Biochemist: The target is a PIN domain-containing protein from Microthrixaceae, and the site mixes greasy side chains, acidic residues and exposed loop backbone. How does an antibody cover the nonpolar parts while satisfying the polar ones? Here are the sequences.

Target: MRLLVDTHVWLWWLAGEPLSKKAADLVADPVNEVWLSSASVWEAAIKASLGKLDVPEGALDASLGFDELAIRWAHAEAVKELPLHHRDPFDRMIIAQAQVESMTIVTRDHQFDAYEVQLVAA

Starting Fv: VH: EVKLDETGGGLVQPGRPMKLSCVASGFSITSFIMNWVRQSPEKGLEWVAQILNKKFNYETYYSDSVKGRFTISRDDSKSSVYLQMNNLRAEDMGIYYCTSMRLITNYWGQGTLVTVSA VL: DVVMTQTPLSLPVSLGDQASISCRSSQSLLTSFGGNLLHWYLQKPGQSPKLLIYKVSNRYSGVPDRFSGSGSGTDFTLKISRVEAEDLGVYFCSQSSPGSRTFGGGTKLEIK

Computed backbone of the complex, before any changes:
């Protein structure tokens, strides 16, 4: 499987929060890929600059085990085809990327249920 | 079955070189950080060397006790990791394990014994 | 280097007992984002070490819930609520960071 973690799951993992048993088993399986979107890093950086999130220096070094998912033109263009269930542009980018790249999103956010995308509860 | 298999250990005289090999089966090592760890009765478990994946330009790190004498390398197309050990010393004796790490994924080989004796 | 000190060095138990192993680091393992990079391994006789607990309290895949970890900063504890024969062996704590890791001296869990 190709797993794409959402922003909150990434930050909880950095802080030491456990994944669900199902998500942990999938991440531990070496045949699966685990990806982190540049959209999540961008969102965290904006929140940190606004004083809304404490993302200290070294967070990316601590994320060495994630494959980096860059935002490509195909991802950005695909956002226009998403139903308008979310207003958060970062969540919409993650959903669009997962659809384009055939990835399964690891999330605790039930709002993602509204989209045509595979999900694993974190 | 996911495995790491070390080979190349044995008896060697002080000052001589030795090369260890580790072959992974059942998975691709391409995304993994790979390490060598050794174990001796005197020092217990001791990390030796690390090599990052292709995304991080295969950067390498060494413990101070082996820096300048040992070289870690990898060949992802052969699912293999290597440890070139030059100028071996008595304190380098032990069981050498190949280990792989990616987030919470962690595998250890069975180890290969390196004996350094005059 | 971060020095990892385990106590006790040997822990004799009867089957069914609770066991507790302590690990102390010479420097705080608390990262700037709140996580501690402290792990526990079990080495059974004749086997290589295997990951048991990662990031203080997270059980690795397949590890029974009788194992629990706790602690923060410099002081960490591994507990086994009911020791079984398969739990016997040597337990190691370890810290990790990019390009570095160190191990405790080990704690041998053995039958009285």
């Amino acid at each position: 499987m190709r797993l794409l973690v959402d922003t909150h799951v990434w930050l909880w993992w950095l802080a030491g929060e456990p994944l669900s048993k199902k998500a942990a088993d999938l991440v531990a399986d070496p045949v699966n890929e685990v990806w982190l979107s540049s959209a999540s890093v961008w969102e965290a950086a904006i929140k940190a600059s606004l004083g809304k999130l404490d993302v200290p220096e070294g967070a990316l070094d601590a994320s060495l085990g994630f494959d980096e998912l860059a935002i490509r033109w195909a991802h950005a263009e695909a956002v226009k085809e998403l139903p308008l269930h979310h207003r958060d542009p970062f969540d919409r980018m993650i959903i669009a990327q997962a659809q384009v790249e055939s990835m399964t999103i690891v999330t605790r956010d039930h709002q993602f249920d509204a989209y045509e995308v595979q999900l694993v509860a974190a | 079955e996911v495995k790491l298999d070390e080979t190349g250990g044995g008896l060697v005289q002080p000052g001589r070189p030795m090369k260890l090999s580790c072959v992974a089966s059942g998975f691709s090592i391409t995304s993994f950080i790979m390490n060598w760890v050794r174990q001796s009765p005197e020092k217990g478990l001791e990390w030796v060397a690390q090599i990052l994946n292709k995304k991080f330009n295969y950067e390498t790190y060494y413990s101070d006790s082996v820096k300048g004498r040992f070289t870690i390398s990898r060949d992802d197309s052969k699912s293999s990791v290597y440890l070139q050990m030059n100028n071996l010393r008595a304190e380098d004796m032990g069981i050498y394990y190949c280990t792989s790490m990616r987030l919470i994924t962690n595998y250890w080989g069975q180890g290969t014994l390196v004996t350094v004796s005059a | 280097d971060v020095v990892m000190t385990q106590t006790p060095l040997s822990l004799p138990v009867s089957l069914g007992d609770q066991a507790s192993i302590s690990c102390r680091s010479s420097q705080s393992l608390l990262t700037s984002f709140g996580g501690n990079l402290l792990h526990w391994y079990l080495q059974k006789p004749g086997q290589s070490p295997k990951l048991l607990i990662y990031k203080v309290s997270n059980r690795y895949s397949g590890v029974p819930d009788r194992f629990s970890g706790s602690g923060s900063g410099t002081d960490f504890t591994l507990k086994i609520s009911r020791v079984e024969a398969e739990d016997l062996g040597v337990y190691f704590c370890s810290q990790s960071s990019p390009g570095s890791r160190t191990f405790g001296g080990g704690t041998k869990l053995e039958i009285k």

Structural biologist: Numbering runs sequentially along each chain. Heavy CDR-H3 sits against target W13, V27 and F66, with light CDR-L1 by target L14 and P56. All structures and binding effects here are computed, and none has been tested experimentally.

Biochemist: If heavy M34F, light S96A and light P98I were made together, would binding suffer?

Structural biologist: No, predicted binding actually improves, and all three carry forward. In CDR-L3, light I98 rests on target L64, as the proline did. The other two positions make no steady target contact before or after. Isoleucine may suit that leucine better, but no single mutation can take the credit.

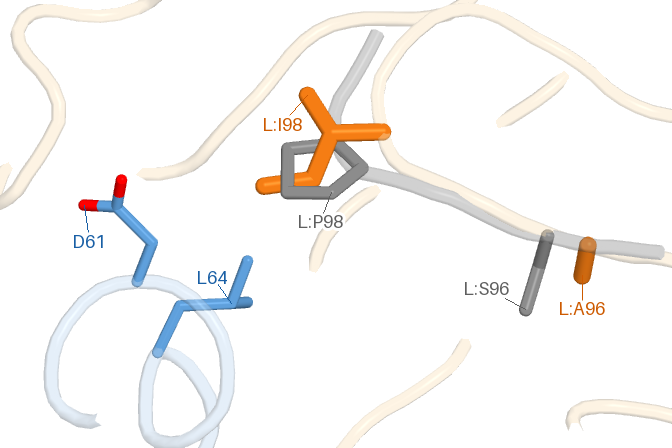
Light P98I and S96A near target D61 and L64, with old side chains gray, new ones orange and target residues blue. Dashes in these pictures mark polar contacts in a single prediction; the discussion ignores those that don't recur across predictions.

Biochemist: What happens to affinity when light K55R is introduced?

Structural biologist: Predicted affinity holds about steady, so the lysine stays. Either residue at this CDR-L2 position lies against target W13 and hydrogen-bonds to its backbone. Arginine adds nothing evident, and light N58 loses its backbone bond to target G16.

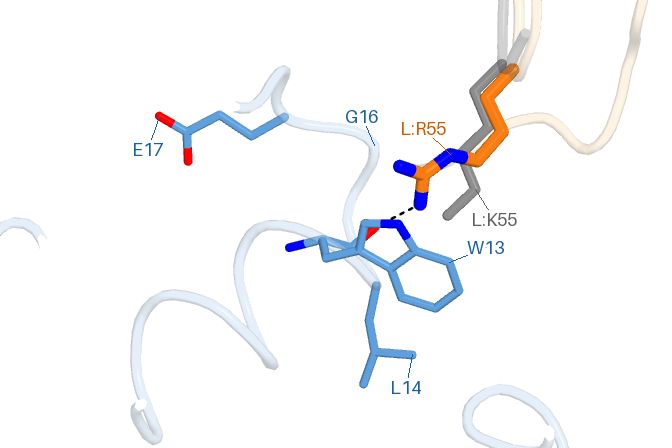
Light K55R with target W13, L14, G16 and E17.

Biochemist: Does light G35A represent an improvement?

Structural biologist: Yes, a predicted improvement, and it is kept. The CDR-L1 glycine only grazes target L14, A15 and G16, whereas alanine settles against A15. The methyl probably fills a small gap, outweighing a lost contact between light F33 and target A62.

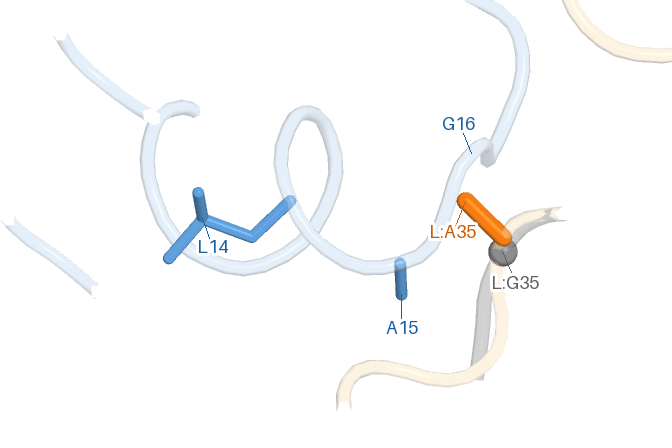
Light G35A beside target L14, A15 and G16.

Biochemist: Would binding suffer with light V56A?

Structural biologist: No, modeled binding improves, making this the best design so far. Neither residue at this CDR-L2 position touches the target steadily, so the contacts don't explain the gain.

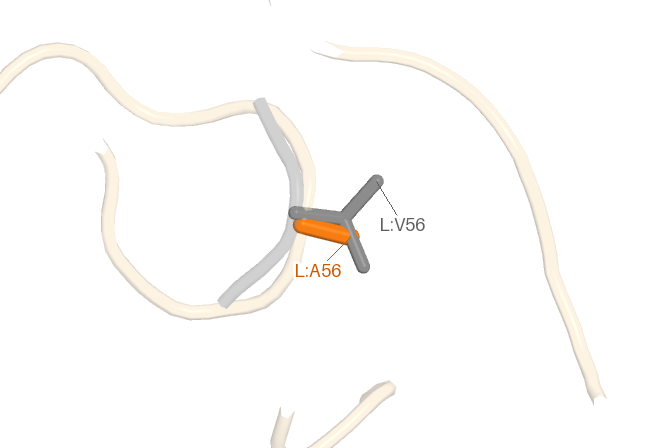
Light V56A, with no target residue close enough to draw.

Biochemist: What does light A35R do to affinity?

Structural biologist: Predicted affinity falls sharply. Arginine gains a hydrogen bond to the target W13 backbone but gives up the packing on A15. Light N58 also loses its bond to target G16, and heavy K55 its salt bridge to target E68. A space that suits a methyl is probably too tight for arginine.

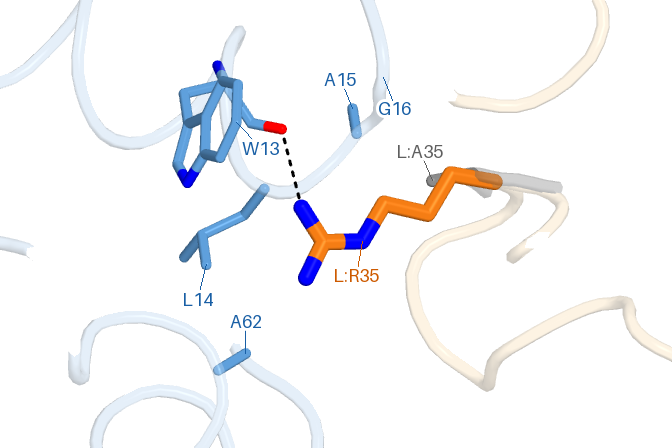
Light A35R with target W13, L14, A15, G16 and A62.

Biochemist: Is light F33I an improvement?

Structural biologist: No, a predicted regression. In the best design so far, this CDR-L1 ring spans target L14, P56, G58, A59 and A62. Isoleucine reaches only L14 and P56, and elsewhere the heavy K55 salt bridge and light S61's packing on target D25 disappear. Being hydrophobic seems insufficient without the ring's breadth.

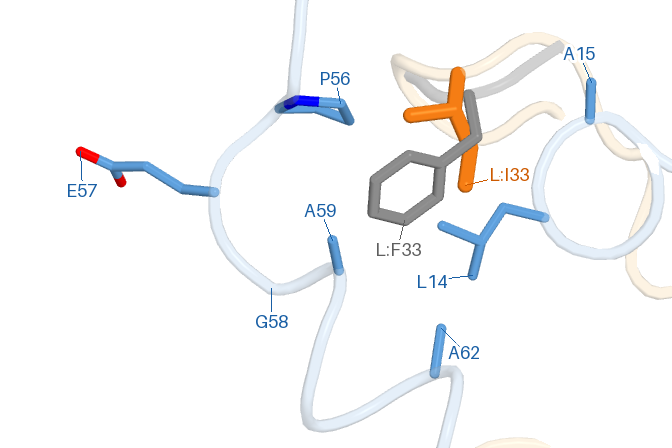
Light F33I among target L14, P56, G58, A59 and A62.

Biochemist: If heavy K55R, light F33G and light I98D were combined, would binding suffer?

Structural biologist: Yes, badly, by prediction. Heavy R55 keeps the salt bridge to target E68, but light G33 merely brushes the ring's patch, and light D98 leaves target L64. Light S32 and A35 lose their packing, and heavy N53 its bond to the target L64 backbone. Lost nonpolar contact is the likely cause, though the blame can't be apportioned.

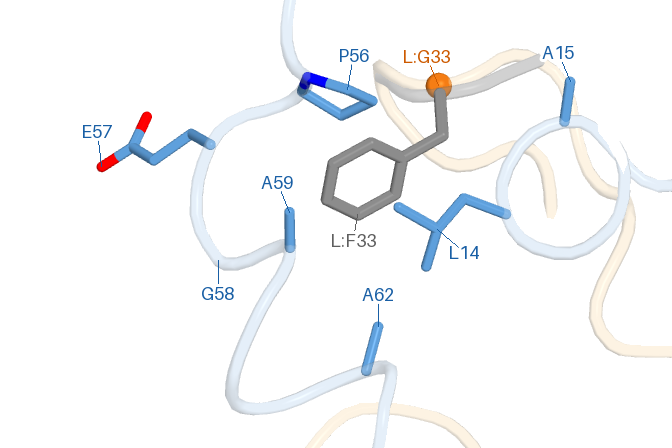
Light F33G with target L14, P56, G58, A59 and A62.

Biochemist: What happens to affinity with heavy R102Y?

Structural biologist: Computed affinity drops steeply. This CDR-H3 arginine hydrogen-bonds to the backbone of target V27, D29 and N32. Tyrosine bonds instead to target V34, G65 and D67, and heavy S31 also picks up D67, while heavy N53, K55 and F56 lose contacts. The new bonds apparently can't replace a guanidinium group, which can donate to several carbonyls at once.

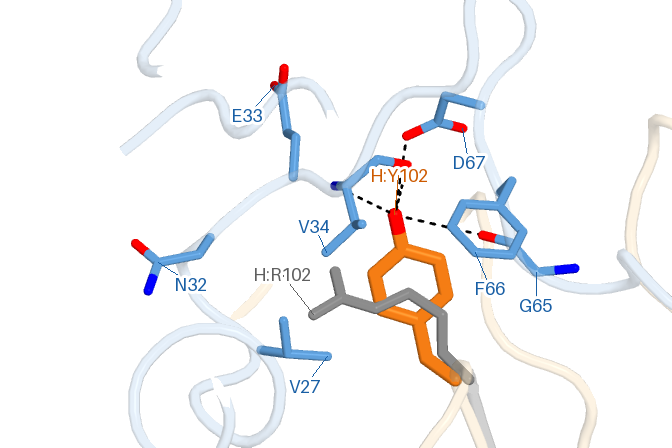
Heavy R102Y with target V27, N32, V34, G65 and D67.

Biochemist: Does heavy L103K improve binding?

Structural biologist: No, it is a large predicted regression. The CDR-H3 leucine nestles among target W13, V27, V34, G65 and F66. Lysine retains only W13 and F66, and heavy N53 loses its backbone bond. Putting a charge in so greasy a pocket is probably costly.

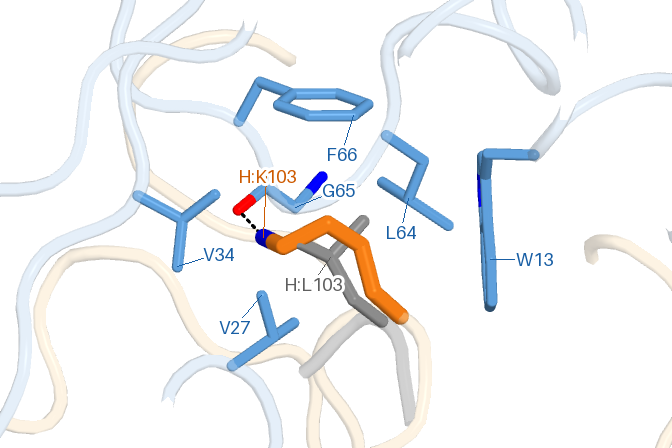
Heavy L103K among target W13, V27, V34, G65 and F66.

Biochemist: Would heavy G26F hurt binding?

Structural biologist: No, it is expected to hold about steady, and the glycine stays. Both residues at this CDR-H1 position just skim target V31, so the added ring finds little to grip.

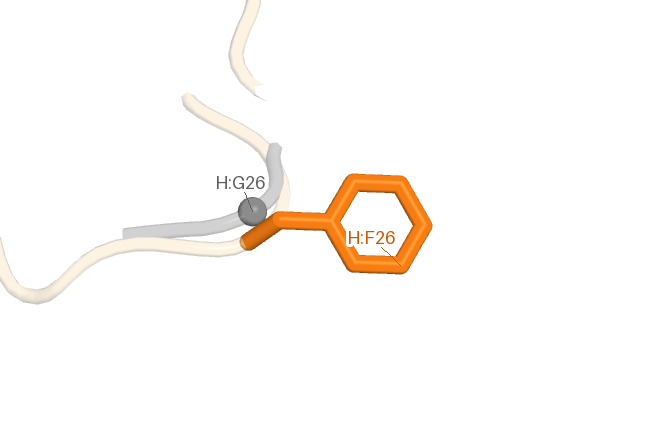
Heavy G26F, with no target residue near enough to show.

Biochemist: How does affinity respond to light S61E?

Structural biologist: It falls in the model. The CDR-L2 serine touches target D25 and hydrogen-bonds to it. Glutamate loses that bond and brings one negative charge close to another, which presumably repels.

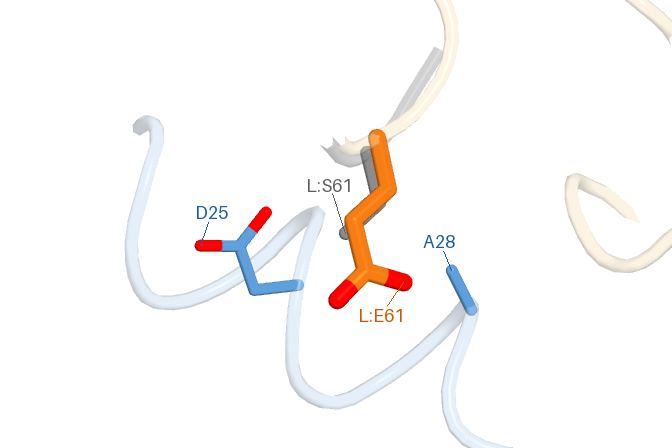
Light S61E near target D25 and A28.

Biochemist: Is heavy L103P an improvement?

Structural biologist: No, a predicted regression, though milder than with lysine. Proline keeps target W13, G65 and F66 and adds L64, but misses V27 and V34. Heavy I104 comes off target A24, and heavy N53 again loses its bond. The pocket seems to need leucine's reach as well as its nonpolar character.

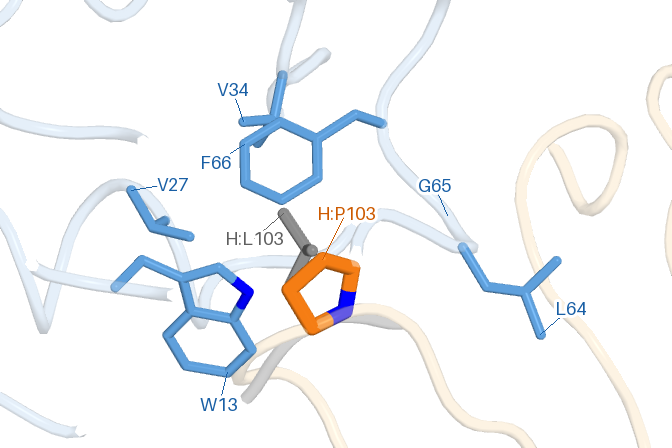
Heavy L103P with target W13, V27, V34, L64, G65 and F66.

Biochemist: If light S61N were made, would binding suffer?

Structural biologist: No, predicted binding is about level, so serine remains. Asparagine touches target D25 without the hydrogen bond. That suggests the bond is dispensable and glutamate's trouble is mainly its charge.

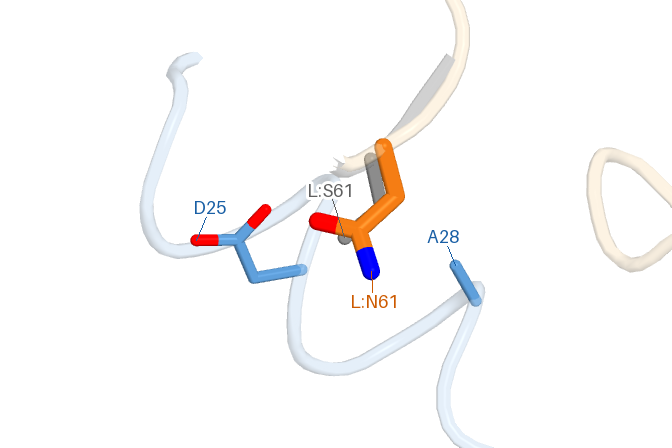
Light S61N near target D25 and A28.

Biochemist: What happens to affinity with heavy F34M, light A35V and light S97L together?

Structural biologist: Predicted affinity plunges, and the model finds no reliable placement for the antibody. Of the original residues, only light A35 has a steady target contact, with A15. Valine might crowd that spot, but with three mutations and no dependable structure, that is a guess.

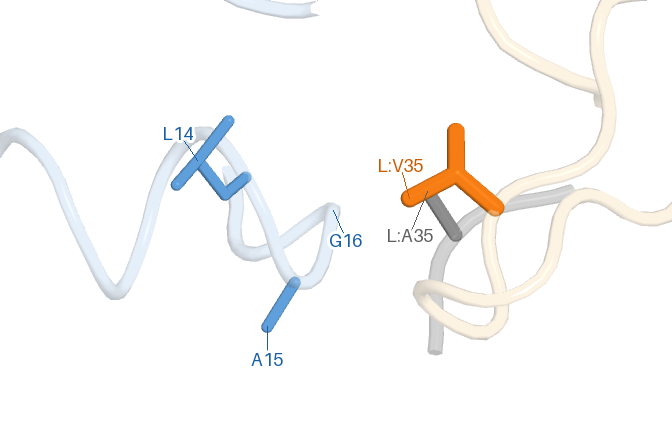
Light A35V with target L14, A15 and G16.

Biochemist: Does heavy R102D represent an improvement?

Structural biologist: No, a severe predicted regression, and the binding arrangement is too uncertain to read contacts from. Aspartate is short and can't donate hydrogen bonds to carbonyls, so it probably forfeits arginine's hold on the target backbone.

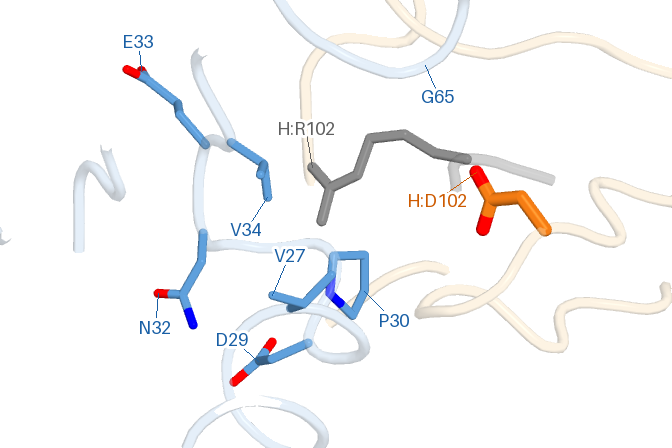
Heavy R102D, laid onto the earlier design's pose, with target V27, D29, N32 and G65.

Biochemist: Would binding suffer with heavy F56R?

Structural biologist: No, it is predicted to improve, and the mutation is kept. The CDR-H2 phenylalanine lies against target D61 and L64. Arginine still rests on L64 and forms a salt bridge with D61, so it plausibly suits both neighbors. Meanwhile heavy K55 trades its salt bridge with target E68 for a bond to the F66 backbone.

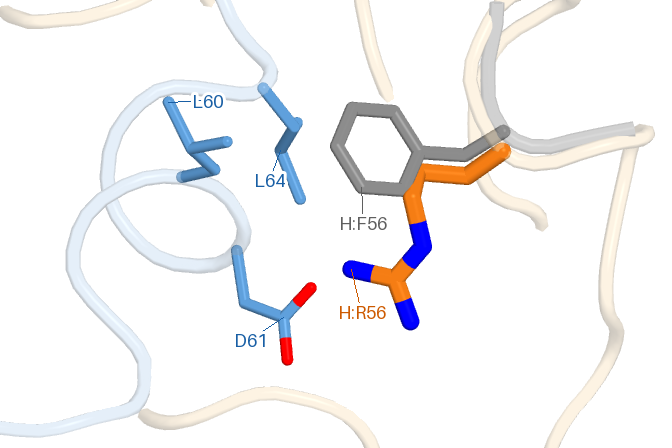
Heavy F56R with target L60, D61 and L64.

Biochemist: Which design comes out best overall?

Structural biologist: That last one, carrying heavy M34F and F56R with light G35A, V56A, S96A and P98I. It is predicted to bind far better than the start, and its modeled interface is confident.

Final Fv: VH: EVKLDETGGGLVQPGRPMKLSCVASGFSITSFIFNWVRQSPEKGLEWVAQILNKKRNYETYYSDSVKGRFTISRDDSKSSVYLQMNNLRAEDMGIYYCTSMRLITNYWGQGTLVTVSA VL: DVVMTQTPLSLPVSLGDQASISCRSSQSLLTSFGANLLHWYLQKPGQSPKLLIYKASNRYSGVPDRFSGSGSGTDFTLKISRVEAEDLGVYFCSQASIGSRTFGGGTKLEIK

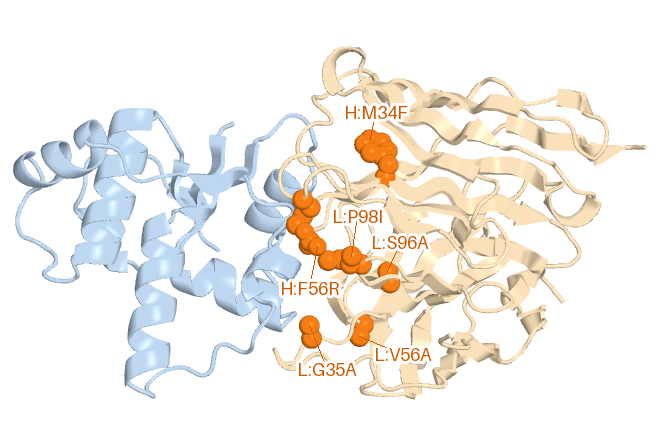
The final complex, with the target pale blue, the binder pale orange and side chains that differ from the start as orange spheres.

Biochemist: So what does this target want from a binder?

Structural biologist: The predictions favor arginine at heavy 102 to hold the target's V27 to N32 backbone, and leucine at heavy 103 to fill the pocket by target W13 and F66. They favor a broad ring at light 33, little more than a methyl at light 35, and arginine at heavy 56 beside target D61 and L64. Light 98 seems best left nonpolar against target L64, and light 61 neutral and polar by target D25. They argue against charge or a shorter side chain in the leucine pocket, bulk at light 35, an acid facing target D25, and trading away heavy R102, even for new hydrogen bonds.